Antibody side chains against a Bacteroidota four helix bundle protein

The surface our antibody Fv covers is a patch of helices and a connecting loop on a four helix bundle protein from Bacteroidota, where charged, polar and hydrophobic side chains lie close together.

Target sequence: MRNYRNYDVWEKAHKLVLFVYREILICFPAAEQRDLMSQMKRAAYSVPLNFVEGCGRNTDKDFAHFLDNSFGSLQELEYTGLLAHDLEYIGNEKYQRLGLIIDEVKAKLINLIKAIRKQ

Starting design: VH: QVQLVQSGAEVKKPGASVKVSCKGSGYTFTSYDLHWVRQAPGQRLEWIGEISPRTGFPKYNQKFKGRVTLTVDISASTAYMELSSLRSEDTAVYYCARRLRASKGIAFDIWGQGTLVTVSS VL: DVVMTQSPLSLPVTPGEPASISCRSSQSLDSEYGYILLNWYLQKPGQSPQLLIYGVSNRASGVPDRFSGSGSGTDFTLKISRVEAEDVGVYYCMQMSHQPPTFGQGTKVEIK

Backbone model:
């Protein structure tokens, strides 16, 4: 069926999670560990996790549904990044780099959703 | 209208210092990092450093570290670049530039008009 | 520092003809995370630089679609599909993938 490792969108989503953990989460104050930081972590890893779950489904309809959930998690990550930036937890450069990575994953995910639903 | 307006041309002797100002208008000054770049006559553009108005924290090209100081005055929406121990090789047009906030790239979208600094004995 | 090398350094063109400018970096500009911070600027005579292309291929606001950028790794190209008289000036590539940001030597485009 679908091997998630064969998809460029999965690879880009995986690298997005790595960037968030390596570069973004280290900027948060300890007080946010169970609050905004926790929400951001969940949003980040849910992007590839929803994709991976969708790859295990039998129908294109179910696959597309999990792609929608992956997209929703990506939007949640985008918003929590905006909030972290506006609260001055992350600087302009890191926020811009996060935005570049999110936009690439977003574009690939949108194109895949459209392709799956074309039929 | 978004613009960066720089102070006027300066003539200096070797060993002196110069301080160039860059005033931003038409946008939220603290939302954009500012960069400084110079161009000696007939030479390529050379990056000097950057400063975040939000934090006041500068970063410098190591070539200039020890001679350049970047500062901001948020209340005046103005950034300053001071270059000390001037030499004839420092004769150049000095630009400030605003870093683009577009999610697809990191580049300089708005440039000041440039400030000619001439260092001559 | 990452050295940016442009070719040609001088490019006389006839209006209406295409032009192509090469930019090569001494190190790959590809990031682990998939973005490439390679930009193009035009400095018209007597003016400050203006942004043309950012992130390899994205046109800045107000830049005509006759300008296009491409490339990856160490090799990048700016193309002008039909050169117009207003396109004269010095074109610079700049990388921001590595500290410090560095510029190419410039390519002087002039009408012939």
């Amino acid at each position: 069926m679908r091997n998630y490792r064969n998809y460029d969108v999965w690879e880009k989503a995986h690298k997005l999670v790595l960037f968030v953990y390596r570069e973004i989460l280290i900027c948060f104050p300890a007080a946010e560990q169970r609050d905004l930081m926790s929400q951001m972590k969940r949003a980040a890893y849910s992007v590839p996790l929803n994709f991976v779950e969708g790859c295990g489904r039998n129908t294109d309809k179910d696959f597309a549904h999990f792609l929608d959930n992956s997209f929703g998690s990506l939007q949640e990550l985008e918003y929590t990044g905006l909030l972290a930036h506006d609260l001055e937890y992350i600087g302009n450069e890191k926020y811009q780099r996060l935005g570049l990575i999110i936009d690439e994953v977003k574009a690939k995910l949108i194109n895949l959703i459209k392709a799956i639903r074309k039929q | 209208q978004v613009q960066l307006v720089q102070s006027g041309a300066e003539v200096k002797k070797p060993g002196a210092s110069v301080k160039v100002s860059c005033k931003g208008s038409g946008y939220t000054f603290t939302s954009y990092d500012l960069h400084w770049v110079r161009q000696a006559p007939g030479q390529r553009l050379e990056w000097i450093g950057e400063i975040s108005p939000r934090t006041g924290f500068p970063k410098y090209n190591q070539k200039f570290k020890g001679r350049v100081t970047l500062t901001v005055d948020i209340s005046a929406s103005t950034a300053y670049m001071e270059l000390s121990s001037l030499r004839s090789e420092d004769t150049a047009v000095y630009y400030c530039a605003r870093r683009l906030r577009a999610s697809k790239g990191i580049a300089f979208d708005i440039w000041g008009q440039g400030t000619l600094v001439t260092v001559s004995s | 520092d990452v050295v940016m090398t442009q070719s040609p350094l001088s490019l006389p063109v006839t209006p209406g003809e295409p032009a192509s400018i090469s930019c090569r970096s001494s190190q790959s500009l590809d990031s682990e995370y998939g973005y490439i911070l390679l930009n193009w600027y035009l400095q018209k005579p007597g003016q400050s630089p203006q942004l043309l292309i950012y992130g390899v291929s994205n046109r800045a606001s107000g830049v005509p679609d006759r300008f296009s950028g491409s490339g990856s790794g160490t090799d990048f190209t700016l193309k002008i599909s039909r050169v117009e008289a207003e396109d004269v000036g010095v074109y610079y590539c700049m990388q921001m993938s590595h500290q410090p940001p560095t510029f190419g030597q410039g390519t002087k485009v002039e009408i012939k």

Every structure and outcome here is computed, and none is measured. Numbering runs sequentially along each chain. Binder residues carry VH or VL, and the rest belong to the target. Each step builds on the best design so far, the current lead.

VH Ser103 in CDR-H3 grazes Gln96, Gly99, Leu100 and Asp103, while VL Leu37 in CDR-L1 brushes Arg97 and Leu100. Should VH S103F + VL L37Q be avoided? Yes, predicted binding drops sharply, and we discard the pair. No reliable pose emerges. Added bulk or added polarity near Leu100 could be responsible, but we cannot separate them.

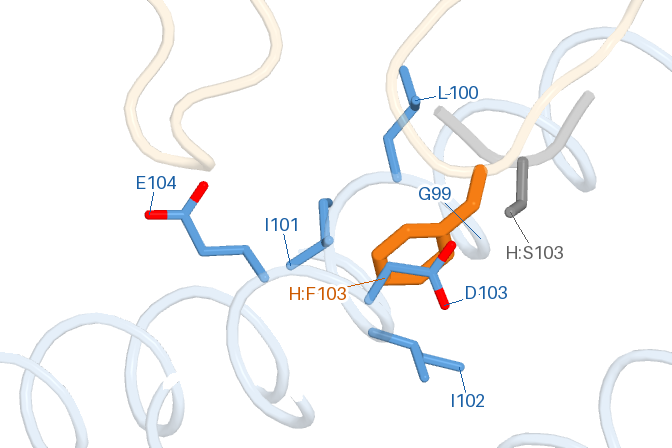
VH S103F overlaid on the earlier pose near Gly99, Leu100 and Asp103, with the old side chain gray, the new one orange and target residues blue. Dashes in these pictures mark polar contacts in a single prediction; some don't hold up in repeat predictions, and the text doesn't count them.

Can you tell me whether VL L37M, changing only that leucine beside Arg97 and Leu100, loses or gains affinity? It loses a great deal of predicted affinity, so leucine stays. The model cannot place this variant with confidence. Methionine is also hydrophobic, which suggests that leucine's branched shape matters, perhaps in supporting the loop.

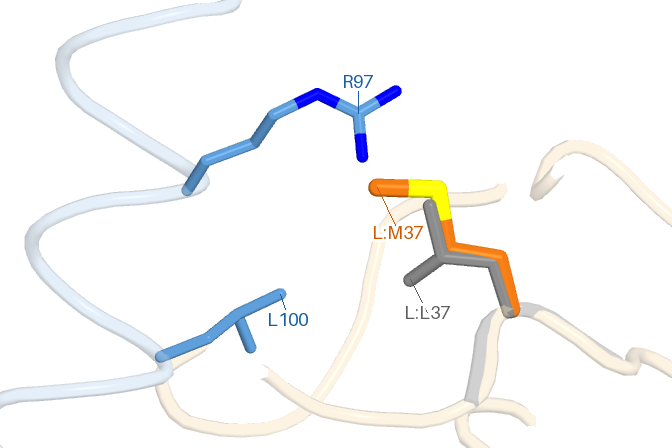
VL L37M overlaid on the earlier pose, beside Arg97 and Leu100.

VH Arg54 in CDR-H2 rests against Glu88, and VH Gly105 in CDR-H3 just reaches Leu100. If you tried VH R54K + VH G105N, what would you anticipate? The prediction is a decline, and neither swap is kept. Without a dependable pose, we can only suppose that lysine misses arginine's broad, flat tip or that asparagine crowds the loop.

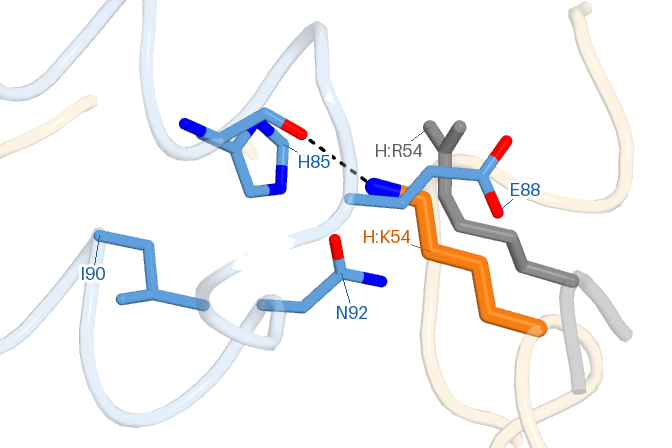
VH R54K with His85, Glu88 and Asn92.

VL Ser97 in CDR-L3 has no consistent contact with the target. How does VL S97Q fare against the current lead? It fares worse in the prediction, so we continue with the starting design. Its placement is uncertain, and the contacts offer no explanation.

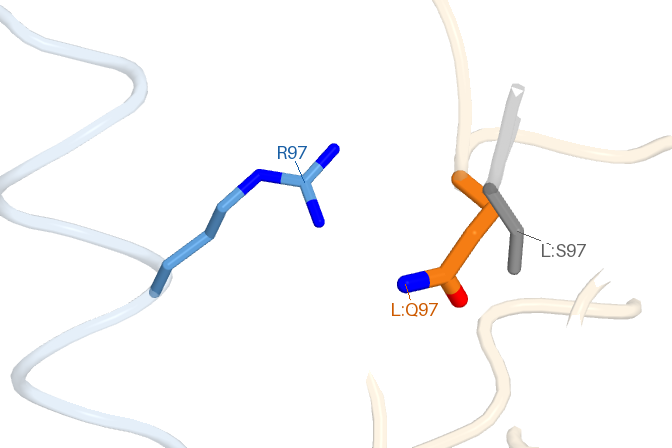
VL S97Q beside the target's Arg97.

VH Ala102 in CDR-H3 skims Gln96, while VL Tyr33 in CDR-L1 lies against Lys15, Leu18, Phe19 and Ile101. Should we avoid VH A102I + VL Y33F? Yes, modelled binding falls steeply, with no convincing pose, and we drop both. Phenylalanine preserves the ring, so the missing hydroxyl is one suspect and the bulkier isoleucine another.

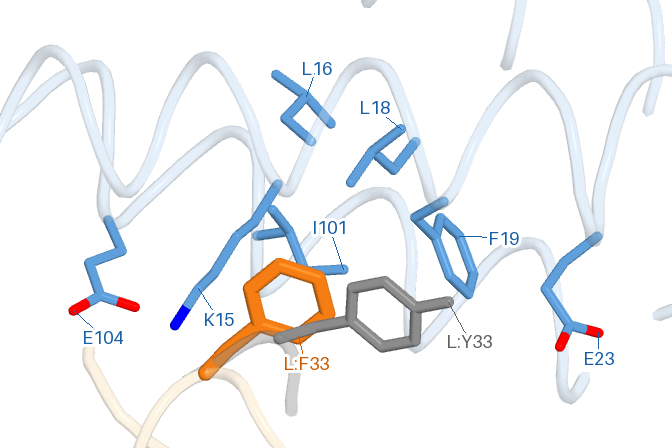
VL Y33F among Lys15, Leu18, Phe19, Glu23 and Ile101.

VH Arg99 in CDR-H3 leans on Glu93 and hydrogen bonds to Gln96. Would you say VH R99L loses or gains affinity? It gains greatly in predicted affinity and becomes the current lead. Leucine sits against Gln96, and VH Asp33 in CDR-H1 leaves Asn92 to hydrogen bond with Gln96. VH Phe57 in CDR-H2 now meets Glu88 and makes a backbone hydrogen bond with Asn92. A shorter, uncharged side chain probably lets the neighbouring loops settle into a better fit.

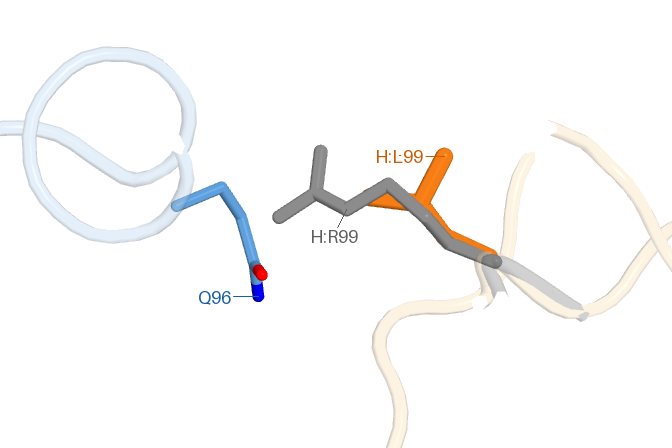
VH R99L beside Gln96, with the old binder overlaid on the new pose.

VL Gly34 in CDR-L1 only brushes Lys15. What would you expect from VL G34Y? Computed binding declines, so glycine remains. The tyrosine contacts Ile101 and Arg97, hydrogen bonding to the latter, and new polar links form elsewhere, including a salt bridge from VH Lys59 to Glu93. Yet VL Tyr33 loses its hold on Glu23, and VL Tyr35 no longer lies against Arg97. The new ring seems to displace neighbours whose contacts are worth more.

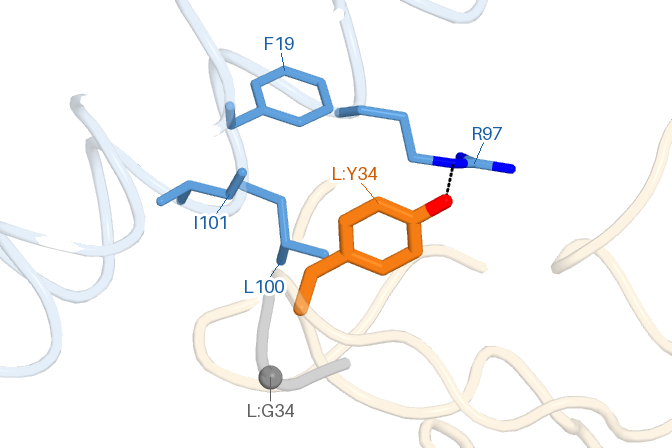
VL G34Y with Phe19, Arg97, Leu100 and Ile101.

In the current lead, VH Ser103 lightly touches Leu100 and Glu104. VL Tyr35 in CDR-L1 covers Arg97, Leu100 and Ile101 and hydrogen bonds to Arg97. How does VH S103P + VL Y35P fare? Far worse, by prediction, and we set it aside. There is no trustworthy pose, but losing the aromatic ring or constraining either loop with proline could account for it.

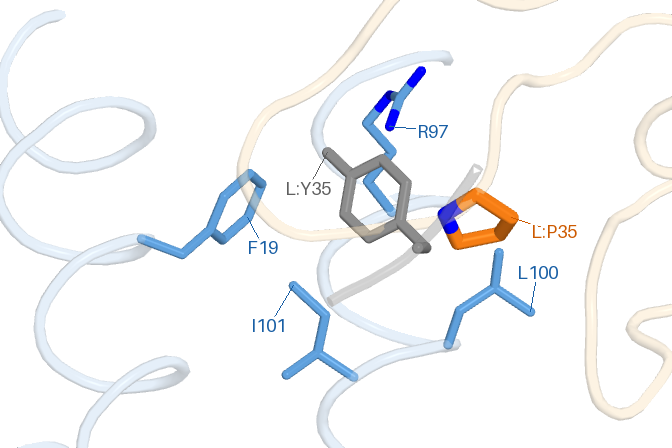
VL Y35P facing Phe19, Arg97, Leu100 and Ile101.

VH Arg54 now has a hydrogen bond to His85 and a salt bridge with Asp86, while VH Phe57 holds Glu88 and Asn92. Is VH R54N + VH F57I something to avoid? Yes, expected binding drops heavily, and the current lead stands. The pose is unresolved. Asparagine cannot supply the positive charge, and isoleucine branches close to a backbone that bonds with the target, so either may contribute.

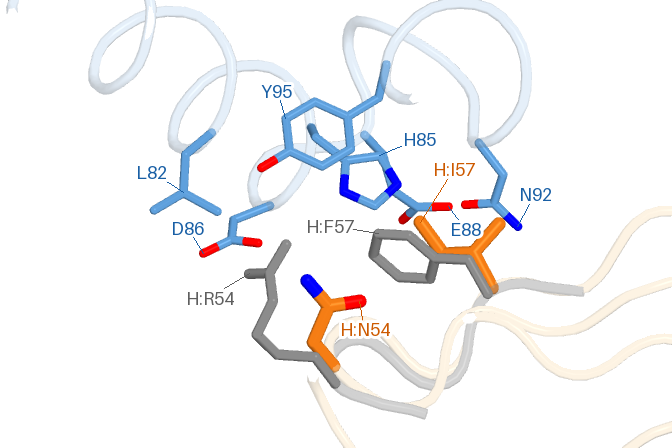
VH R54N + VH F57I overlaid on the earlier pose, near His85, Asp86, Glu88 and Asn92.

VL Ser97 by now makes a backbone hydrogen bond with the target's Arg97. Does VL S97G lose or gain affinity? Neither, as far as the prediction can tell, and we keep serine. Glycine makes the same bond, as we might expect of a contact that needs no side chain.

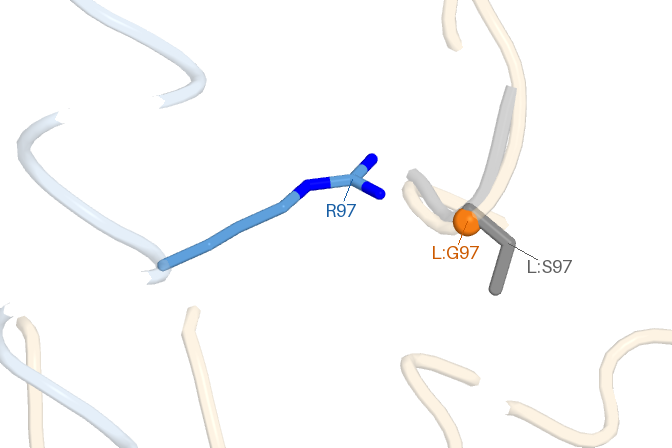
VL S97G next to the target's Arg97.

Return to VH Phe57, against Glu88 and bonded to Asn92, and VL Ser97, bonded to Arg97. What do you anticipate from VH F57M + VL S97Q? A predicted improvement, and the pair enters the current lead. Both backbone bonds survive, methionine reaches His85 as well as Glu88, and VH Arg54 picks up Leu82. A flexible chain may follow this surface better than a rigid ring. Still, neither swap can claim the credit: glutamine alone is unfavorable in the starting design, but its surroundings have since changed.

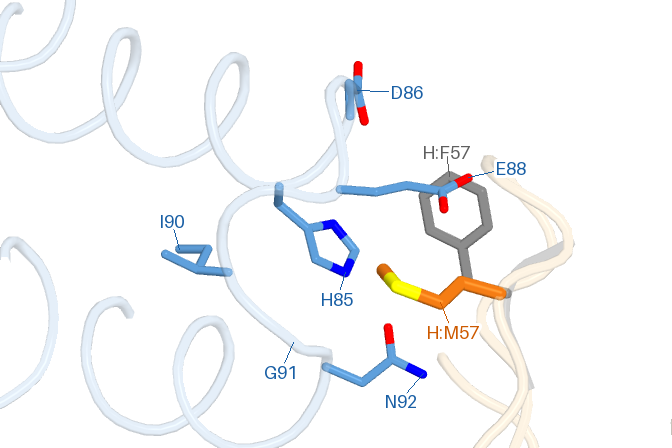
VH F57M among His85, Glu88, Gly91 and Asn92.

VH Lys104 in CDR-H3 makes only glancing contact with Leu100. How would you say VH K104G fares? It fares better in the model, and we carry it forward. Glycine touches Leu100 just as lightly, so the contacts do not explain the gain. Perhaps the loop benefits from turning more freely or from shedding a charge.

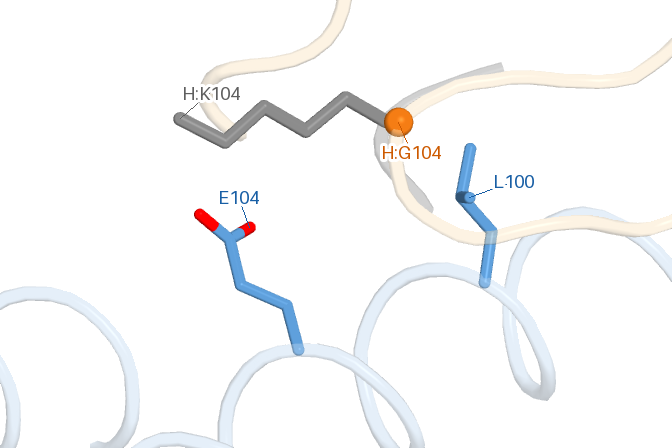
VH K104G near Leu100 and Glu104.

VH Ala102 now sits at the fringe of Leu100. Should VH A102N be avoided? Not necessarily; it is predicted to be neutral, and alanine stays. Asparagine makes the same faint contact, suggesting that this position offers the amide no useful partner.

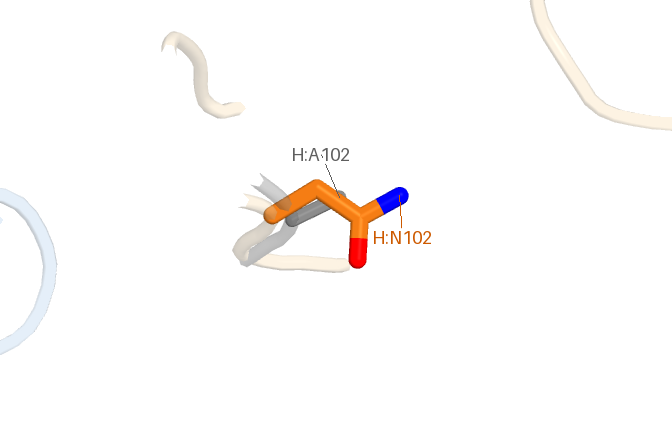
VH A102N, with no target residue close enough to draw.

VH Thr55 in CDR-H2 rests on Asp86. VH Arg101 in CDR-H3 stretches along Gln96, Gly99 and Leu100, hydrogen bonding to Gln96 and forming a salt bridge with Asp103. Can you tell me whether VH T55R + VH R101S loses or gains affinity? It loses heavily in predicted affinity and is left behind. No firm pose results. Serine lacks arginine's reach and charge, a plausible cause, though the larger residue near Asp86 could also interfere.

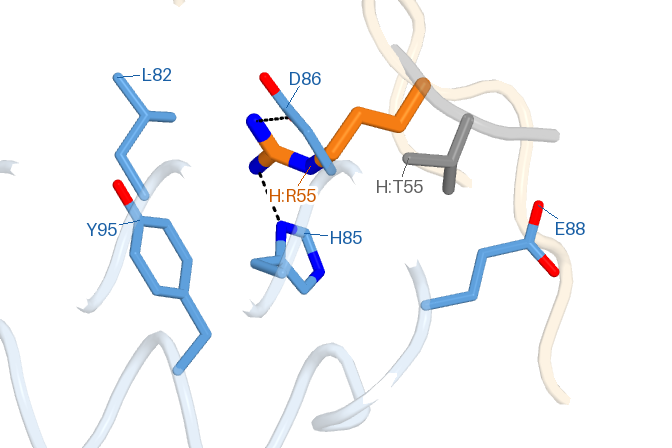
VH T55R with Leu82, His85, Asp86 and Glu88.

VH Ser52 in CDR-H2 scarcely meets His85 and Asn92. If you tried VH S52L, what would happen? Modelled binding shows a large decline, so we retain serine. Leucine presses on His85, and hydrogen bonds appear from VH Glu50 to Asn92 and from VL Tyr35 to Arg97. However, VH Met57 loses its backbone bond with Asn92, and VL Tyr33 its bond to Glu23. The extra bulk may act as a wedge, shifting both chains.

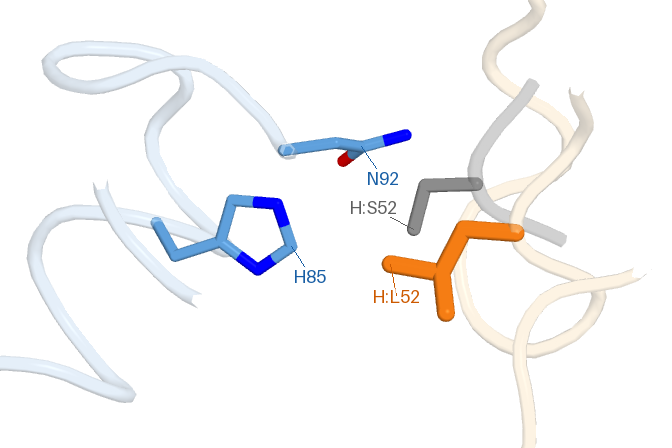
VH S52L beside His85 and Asn92.

VH Met57 lies over Glu88 and Gly91 with its backbone bond to Asn92. VL Tyr33 nestles against Leu18, Phe19 and Glu23, hydrogen bonding to Glu23. How does VH M57I + VL Y33N fare? Its computed binding is far worse, and we keep neither swap. Isoleucine retains only Glu88, asparagine contacts Ile101 instead of the tyrosine's partners, and VL Tyr35 slips off Arg97. New hydrogen bonds elsewhere, to His85 and Glu104, apparently cannot compensate. Both swaps surrender contacts, so the blame may be shared.

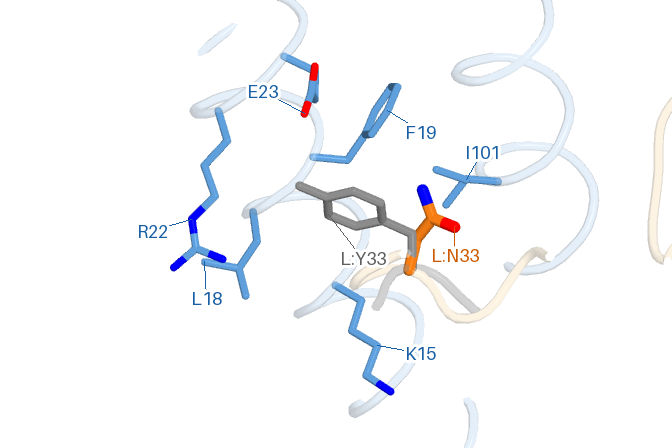
VL Y33N among Leu18, Phe19, Glu23 and Ile101.

The best design overall carries VH F57M + VH R99L + VH K104G + VL S97Q. It has a confidently modelled interface and is predicted to bind far better than the start.

Final design: VH: QVQLVQSGAEVKKPGASVKVSCKGSGYTFTSYDLHWVRQAPGQRLEWIGEISPRTGMPKYNQKFKGRVTLTVDISASTAYMELSSLRSEDTAVYYCARLLRASGGIAFDIWGQGTLVTVSS VL: DVVMTQSPLSLPVTPGEPASISCRSSQSLDSEYGYILLNWYLQKPGQSPQLLIYGVSNRASGVPDRFSGSGSGTDFTLKISRVEAEDVGVYYCMQMQHQPPTFGQGTKVEIK

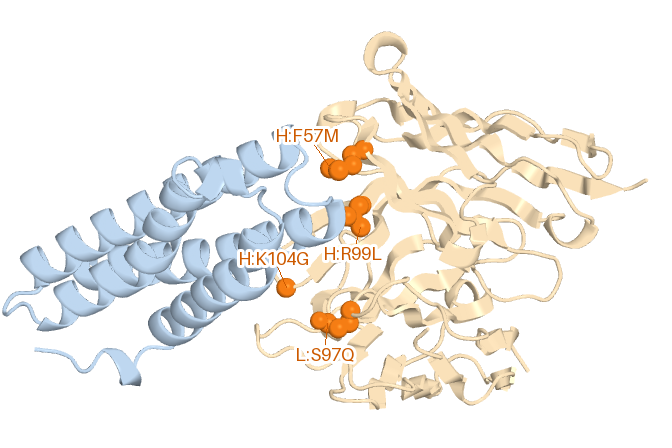
The final complex, with the target pale blue, the binder pale orange and side chains that differ from the start as orange spheres.

So what does this target want? At the centre, the predictions favor hydrophobic VH Leu99 and VH Ile106 against Gln96, with VH Asp33 supplying a hydrogen bond. Long, charged side chains meet opposite charges: VH Arg54 with Asp86, VH Arg101 with Asp103, and VL Glu32 with Arg22. Aromatic VL Tyr33 covers Leu18 and Phe19 while bonding to Glu23, and VL Tyr35 covers Arg97, Leu100 and Ile101. Backbone hydrogen bonds join VH Met57 to Asn92, and VL Met96 and VL Gln97 to Arg97.

The clearest preferences come from single swaps, where the predictions favor leucine at VH 99 and VL 37, glycine at VH 104 and VL 34, and a small serine at VH 52. They also discourage replacing those tyrosines and arginines or putting isoleucine at VH 57, though that evidence comes only from paired swaps. Be wary of filling every apparent gap, because in these models a larger side chain can make new contacts while disturbing more valuable ones.